The target is a polyketide cyclase from Propionibacteriaceae.

Target sequence: MAPFSAAHTIRIDVPPGRVHPLIDNLFRWPEWSPWDHADPGLERQFSGAEFGIGAEYAWQGDRRGGAGNLSITESTPFWITIDIHLDRPWRSHSRMRFIVLPGNDQTTTELVWTMTQETTGLSFLSALSLNMEAVIGTLFKESLGRIKEIAENPRSAS

Starting minibinder sequence: SNLAIELFVHFMEFMWNASDLEDEFERKLAEIRRRGGDSEDADEEIEELREEIKKGFKDLVEDLNEKVKRFREKREELERERR

Predicted structure:
Amino acid sequence: MAPFSAAHTIRIDVPPGRVHPLIDNLFRWPEWSPWDHADPGLERQFSGAEFGIGAEYAWQGDRRGGAGNLSITESTPFWITIDIHLDRPWRSHSRMRFIVLPGNDQTTTELVWTMTQETTGLSFLSALSLNMEAVIGTLFKESLGRIKEIAENPRSAS
Amino acid sequence: SNLAIELFVHFMEFMWNASDLEDEFERKLAEIRRRGGDSEDADEEIEELREEIKKGFKDLVEDLNEKVKRFREKREELERERR
Repeated sequence: MAPFSAAHTIRIDVPPGRVHPLIDNLFRWPEWSPWDHADPGLERQFSGAEFGIGAEYAWQGDRRGGAGNLSITESTPFWITIDIHLDRPWRSHSRMRFIVLPGNDQTTTELVWTMTQETTGLSFLSALSLNMEAVIGTLFKESLGRIKEIAENPRSAS
Repeated sequence: SNLAIELFVHFMEFMWNASDLEDEFERKLAEIRRRGGDSEDADEEIEELREEIKKGFKDLVEDLNEKVKRFREKREELERERR
């Protein structure tokens, strides 16, 4: 599969400090990621740091969940970088970054999600016919919307 | 939502089917080279295999694109019902 990149931005009507922990704490990801709910038999292991740099997460499932691991490799007040290593259905390495920027008056957040596919096990020819940016972008647009909903409505999200 | 989960499941199915098709290509390619090496007959078999596999990937992509299209249509319909 050829390298690709995708990016999306969403405005969230709360300060960055209400958004950043939803991403920086891997225990919070099931609140907004559809991936954790797709495979009822998914096994998970959290390890490393409690949050921030060095927090790690591994999963093992069937066809719906696949298998792999991810870790936070950068964590600042303004961005969080995650390395994702897929083992099944095929081996790949992707880098995801969430950029958490304050809005004009510090009461809002501009959240920018980016993702790049660094390597993949699929042949170059098989990857050329798929618009991975559109598919992955659609999935992450839904996830960003969920982050916004949770951050703006903390009582309903608990 | 259930829609986002469904789309993710379709994406994972696509990834598994693509992986299976890639494995099939690699296996059959190795078999052809084992039997015929660099012969003209082997080269012809490889080209036929390549076209067959390429068609398989094209079909998988078309199926996934149709599912993404239906997801967007359902999303729009739900938004209209909330208005």

All structures and binding outcomes here are computed predictions, not measurements.

With F14H and K54L in the binder, the complex is predicted to be more loosely bound than with the starting design, which remains the incumbent. F14, in the binder's first helix, rests against target L130, while K54, in its second, has no steady partner. The new design cannot be placed on the target with confidence. A polar histidine may suit a leucine neighbor poorly, but the two swaps cannot be separated here.

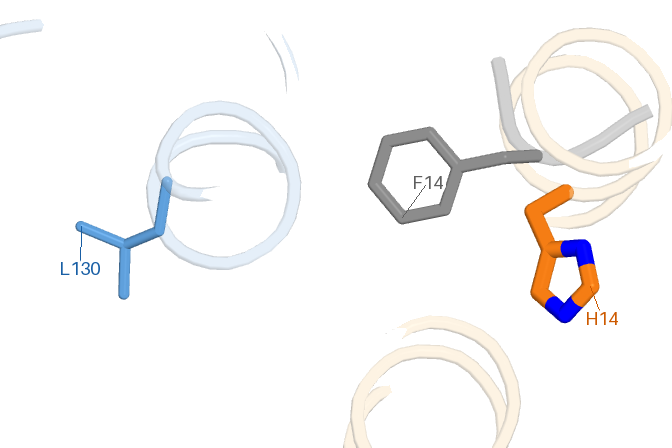
F14H beside target L130, with the old side chain in gray, the new one in orange and the target's residues in blue. Only one of the repeated predictions is pictured each time, with dashes for its possible hydrogen bonds; some don't hold up in repeat predictions, and the text doesn't count them.

Judged against the incumbent, F57G is predicted to improve binding. The phenylalanine, in the second helix, has no lasting contact with the target. Glycine only grazes target L125 and L128, but binder L21 now settles against L125. Removing the ring probably makes room for this nonpolar stretch of the target to approach. This design becomes the incumbent.

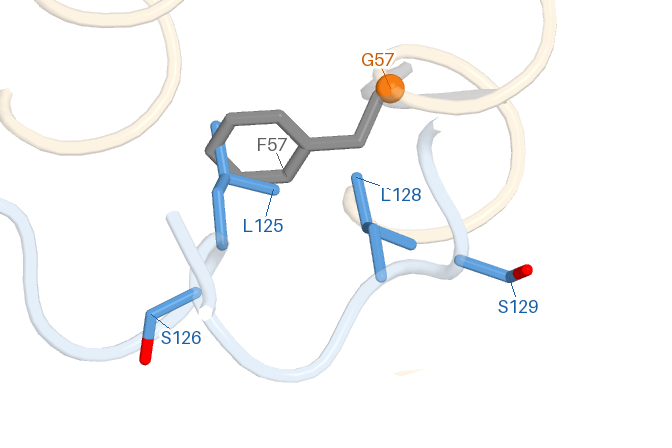
F57G with target L125, S126, L128 and S129.

The complex bearing I5L is likely no tighter or looser than the incumbent's. Near the start of the first helix, either side chain lies against target H37 and A38, as befits two nonpolar residues of the same size. Binder K54 loses touch with target L128 at no evident cost. I5 stays.

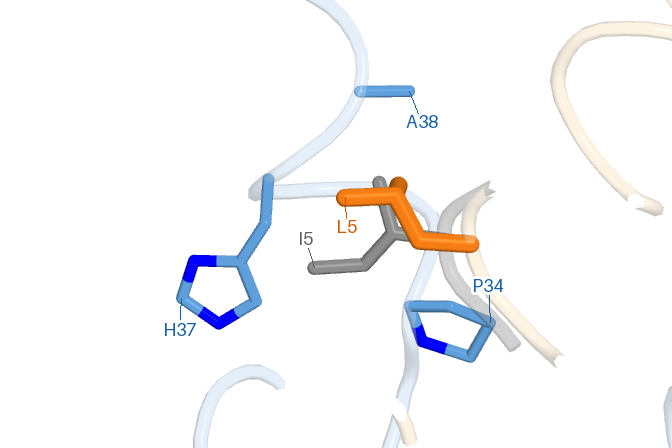
I5L with target P34, H37 and A38.

With I5V, A18Q and L21I, all in the first helix, the modelled complex seems more loosely bound. Valine keeps target H37 and A38 and adds P34. Glutamine reaches target L125, which alanine only brushes, but I21 gives up leucine's contact with that residue. Binder E22 also loses its hydrogen bonds to the backbone of target S123 and F124. A poorer fit along this loop could explain the loss, though no single swap can be blamed. None is kept.

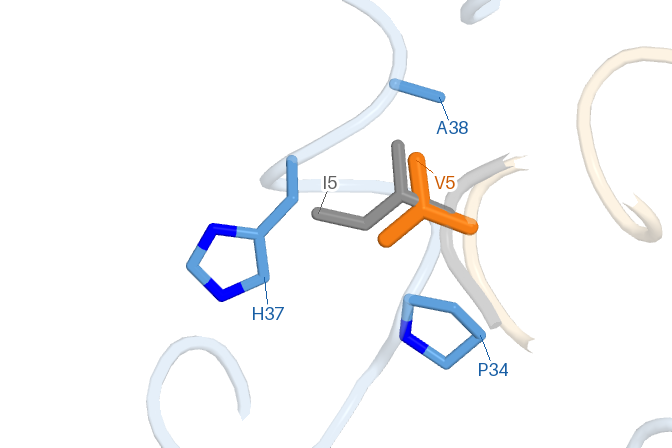
I5V with target P34, H37 and A38.

Against the incumbent, E22V, F25L and L64F are predicted to diminish binding sharply. In the incumbent, E22 lies along target L122, S123 and F124 and hydrogen-bonds to that loop, F25 meets target F124, and L64 in the second helix touches target V135. Valine's side chain cannot hydrogen-bond, and the other swaps change the size of packed residues. Any of these could matter, but the model finds no reliable arrangement to inspect. The incumbent stands.

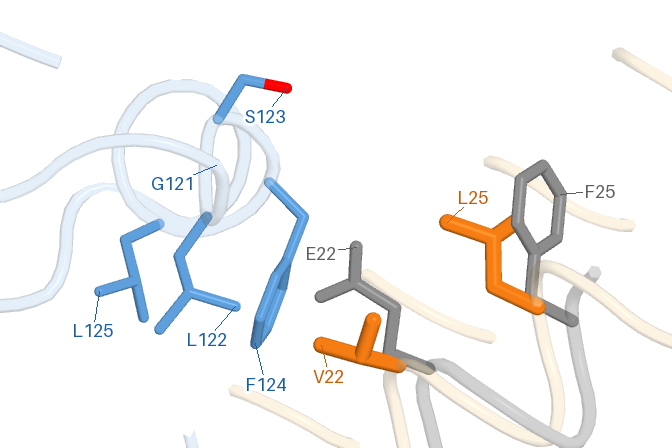
E22V and F25L with the target loop from G121 to L125.

The binder bearing E26R likely holds the target about as tightly as the incumbent does. Glutamate, in the first helix, scarcely reaches target S123, whereas the longer arginine hydrogen-bonds to it and to the backbone of target G121. Meanwhile binder F14 and V61 shift from target L130 to M132 and N131, respectively. The new bonds may gain little over bonds to water, and the swap is not kept.

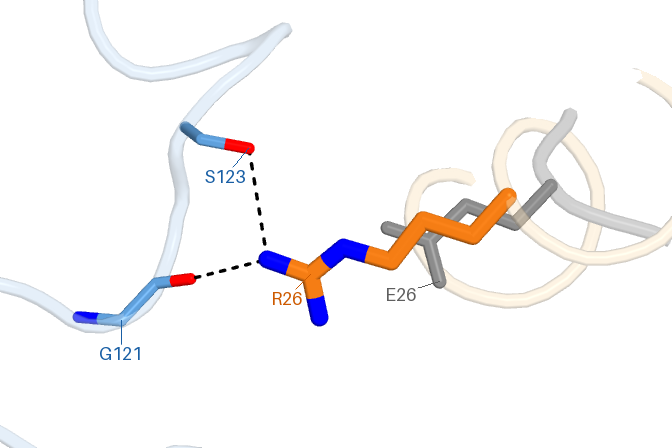
E26R with target G121 and S123.

With F11L, A18N and D20L, the complex is predicted to be far more loosely bound. In the incumbent's first helix, F11 sits against target M132, V135, I136 and L139, A18 lightly touches target W90, L122 and L125, and D20 forms a salt bridge with target R63. The swaps shrink a nonpolar anchor, put an amide among nonpolar neighbors and remove the bridging charge. No dependable binding geometry emerges to tell these effects apart, and all three are dropped.

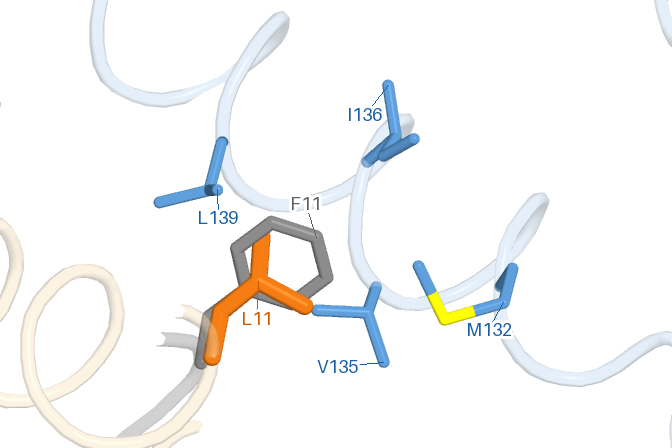
F11L with target M132, V135, I136 and L139.

Relative to the incumbent, E22N brings no real change in predicted binding. Asparagine still lies against target L122 and F124, but lacks glutamate's hydrogen bonds to S123 and the loop backbone. Binder L21 moves from target L125 to F124, while binder F25 and R50 let go of F124. Those hydrogen bonds therefore seem dispensable, so losing them is probably not the whole explanation for the earlier setbacks. E22 stays.

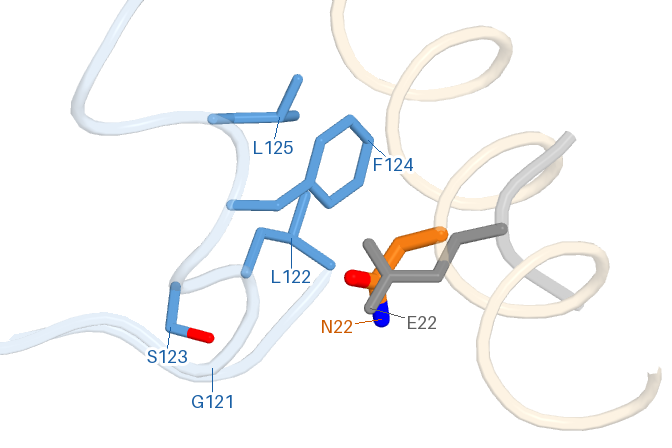
E22N with target G121, L122, S123, F124 and L125.

The complex bearing F11L, A18L and F71Y is likely tighter than the incumbent's. L11 keeps target M132 and V135 but no longer reaches I136 or L139. L18 fills the space that alanine only skirts, meeting target W90, L122, L125, L128 and S129. In the second helix, Y71 stays against target T138 and uses its hydroxyl to hydrogen-bond to target E142. Binder F14 and M15 also gain contact with M132.

Filling a largely nonpolar hollow with leucine is a plausible source of the gain, although none of the swaps is isolated. F11L appears in both this design and a much poorer one, so its companions evidently matter. All three swaps enter the incumbent.

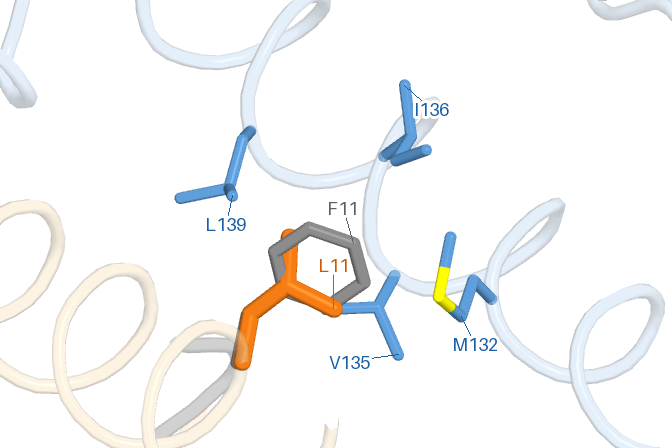
F11L with target M132, V135, I136 and L139.

With I5L, I53M and V68F, the modelled complex seems more loosely bound. L5 keeps target H37 and A38 but loses P34. In the second helix, M53 keeps target F124 but loses L125, and F68 spreads from valine's partner, target V135, onto A134 and T138. Binder L18 and S19 slip from target S129 and W90, respectively. Since I5L alone makes little difference in an earlier design, suspicion falls on the other two. The incumbent is unchanged.

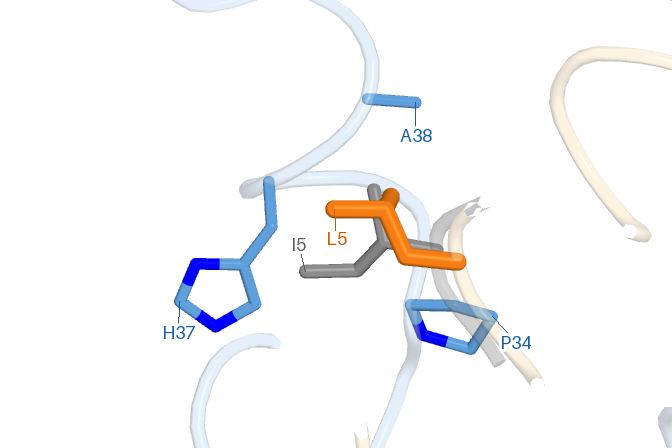
I5L with target P34, H37 and A38.

Judged against the incumbent, R50K leaves predicted binding essentially unchanged. Both residues lean from the second helix onto target F124. Each offers a long, flexible chain with a positive tip, which may be why the ring accepts either. R50 is retained.

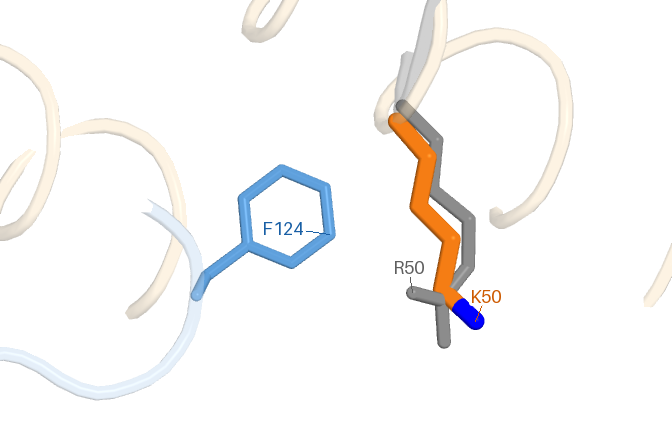
R50K with target F124.

The complex bearing G57V is likely far looser than the incumbent's. Valine presses on target L128, which glycine hardly touches, but binder L18 loses target L128 and S129, and binder L7 loses target V135. Binder R75 also ends up near the like-charged target K141. As phenylalanine also fares worse than glycine here, the likely lesson is that bulk at position 57 keeps the partners from seating together. Glycine stays.

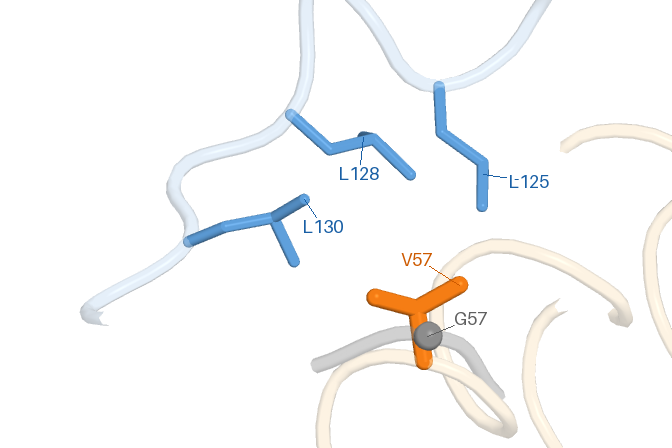
G57V with target L125, L128 and L130.

With A4M and V68N, the complex is predicted to be more tightly bound. Methionine, early in the first helix, has the same partners as alanine, target P34 and E142, but offers them more surface. Asparagine keeps valine's contact with target V135 and adds a hydrogen bond to T138, whose hydroxyl suits an amide. Binder F8 gains target P34, while binder L18 loses target L128. Either swap or both could supply the benefit, and both are carried forward.

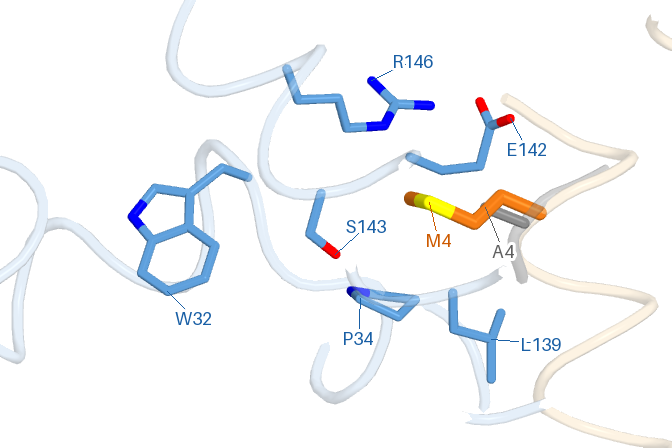
A4M with target W32, P34, L139, E142, S143 and R146.

Compared with the incumbent, L7F and F14I are predicted to weaken binding greatly. F7 meets the same target residues as leucine, V135, T138 and L139. I14, however, loses phenylalanine's contact with target M132, and binder L11 and M15 lose that methionine too, while binder L18 leaves target L125. The larger residue at 7 may prop the first helix away, or the shorter one at 14 may leave a gap. Neither is kept.

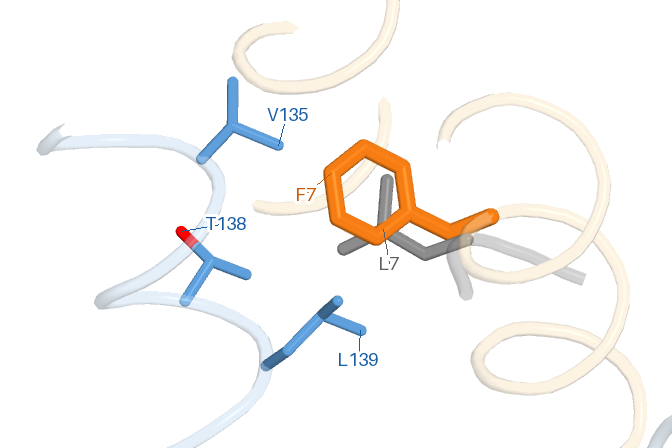
L7F with target V135, T138 and L139.

The complex bearing F14H alone is likely looser than the incumbent's. Histidine still touches target M132, though binder L18 loses target S129. A smaller, more polar ring probably makes a poorer partner for methionine. This isolates a cost at position 14 and fits the earlier losses in designs that replace F14, which stays.

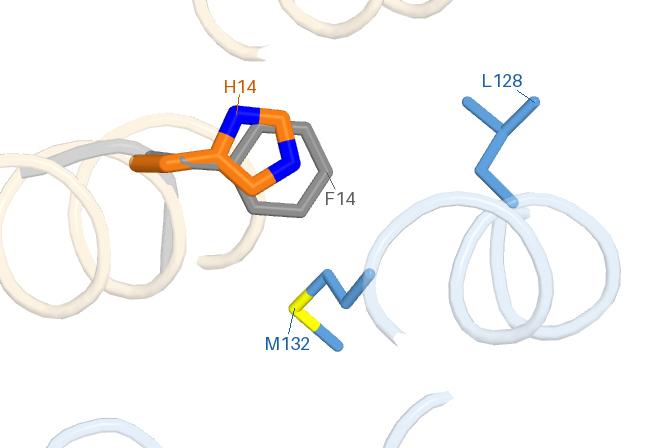
F14H with target L128 and M132.

With S19A, the modelled complex seems just as tightly bound. Serine, in the first helix, touches target P89 and W90 and hydrogen-bonds to the backbone of P89. Alanine keeps only the packing against P89, so the hydroxyl appears to contribute little overall. The incumbent keeps its serine.

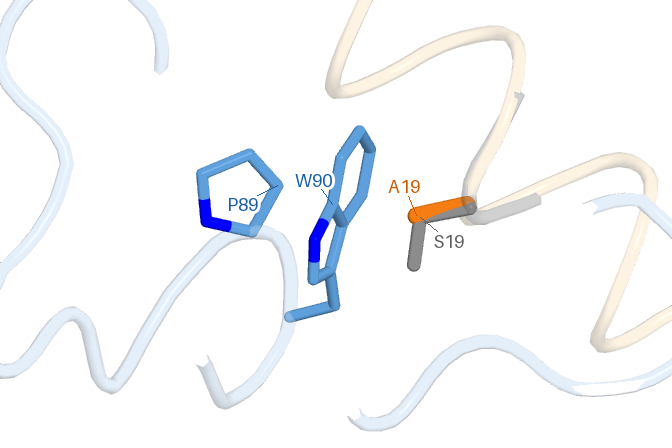
S19A with target P89 and W90.

Judged against the present incumbent, R50K is again predicted to make no appreciable difference to binding. Lysine takes over arginine's contact with target F124 and nothing else shifts, suggesting that the two remain interchangeable. The swap is not adopted.

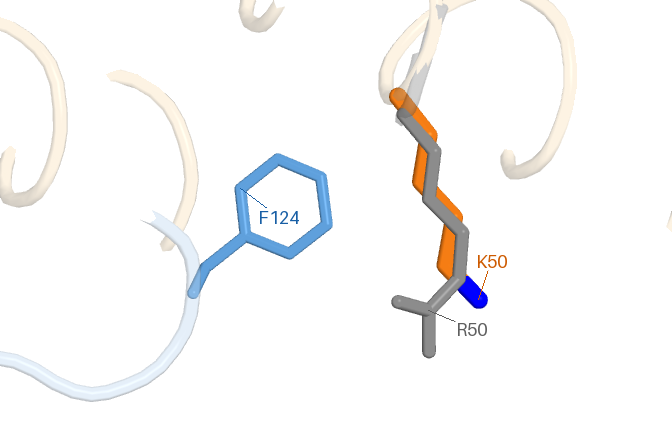
R50K beside target F124.

The complex bearing W16N is likely about as tight as the incumbent's. Like tryptophan, asparagine reaches from the first helix to hydrogen-bond to the backbone of target R63 and touch R63 and P89. It loses target R88, and binder I5 loses target A38. The large ring seems unnecessary when a smaller side chain can donate the same bond. W16 stays.

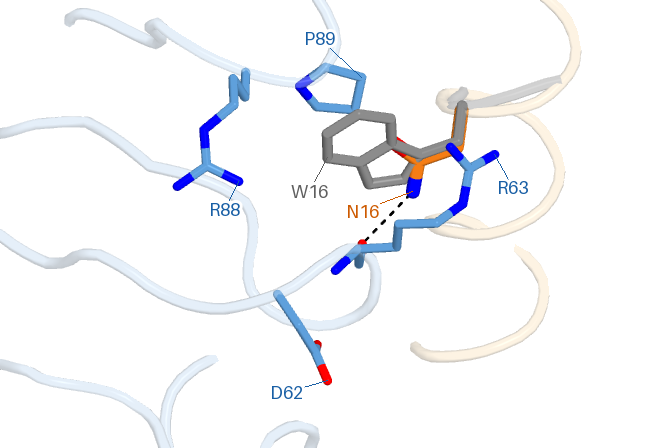
W16N with target D62, R63, R88 and P89.

The best design overall carries A4M, F11L, A18L, F57G, V68N and F71Y. It is predicted to bind far better than the starting design, with a confidently modelled interface.

Final minibinder sequence: SNLMIELFVHLMEFMWNLSDLEDEFERKLAEIRRRGGDSEDADEEIEELREEIKKGGKDLVEDLNEKNKRYREKREELERERR

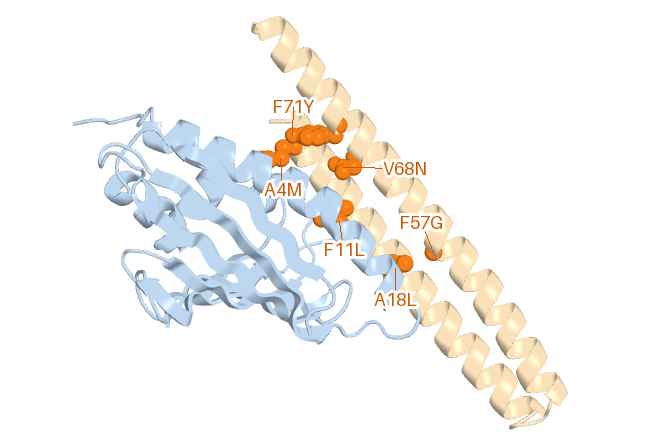
The whole final complex, with the target in pale blue, the binder in pale orange and side chains that differ from the start as orange spheres.

For this target, the predictions favor a nonpolar face along the binder's first helix. M4, I5 and F8 cover the target region from P34 to A38, while L7, L11, F14 and M15 span target M132, V135 and L139. Position 14 prefers phenylalanine to histidine, and leucine at 18 appears well suited to the hollow by target W90 and L125. On the second helix, glycine is the best residue tried at 57, apparently because it leaves room. Polar groups at 68 and 71 can hydrogen-bond to target T138 and E142, alongside binder R72 and R75, although their benefit is seen only in combinations.

The predictions tolerate leucine at 5, asparagine at 16 or 22, alanine at 19, arginine at 26 and lysine at 50, each as a single swap. They argue most clearly against bulk at 57 and histidine at 14. With less certainty, because the swaps come in groups, they also discourage phenylalanine at 7, 64 or 68, an amide at 18 and loss of the salt bridge between binder D20 and target R63.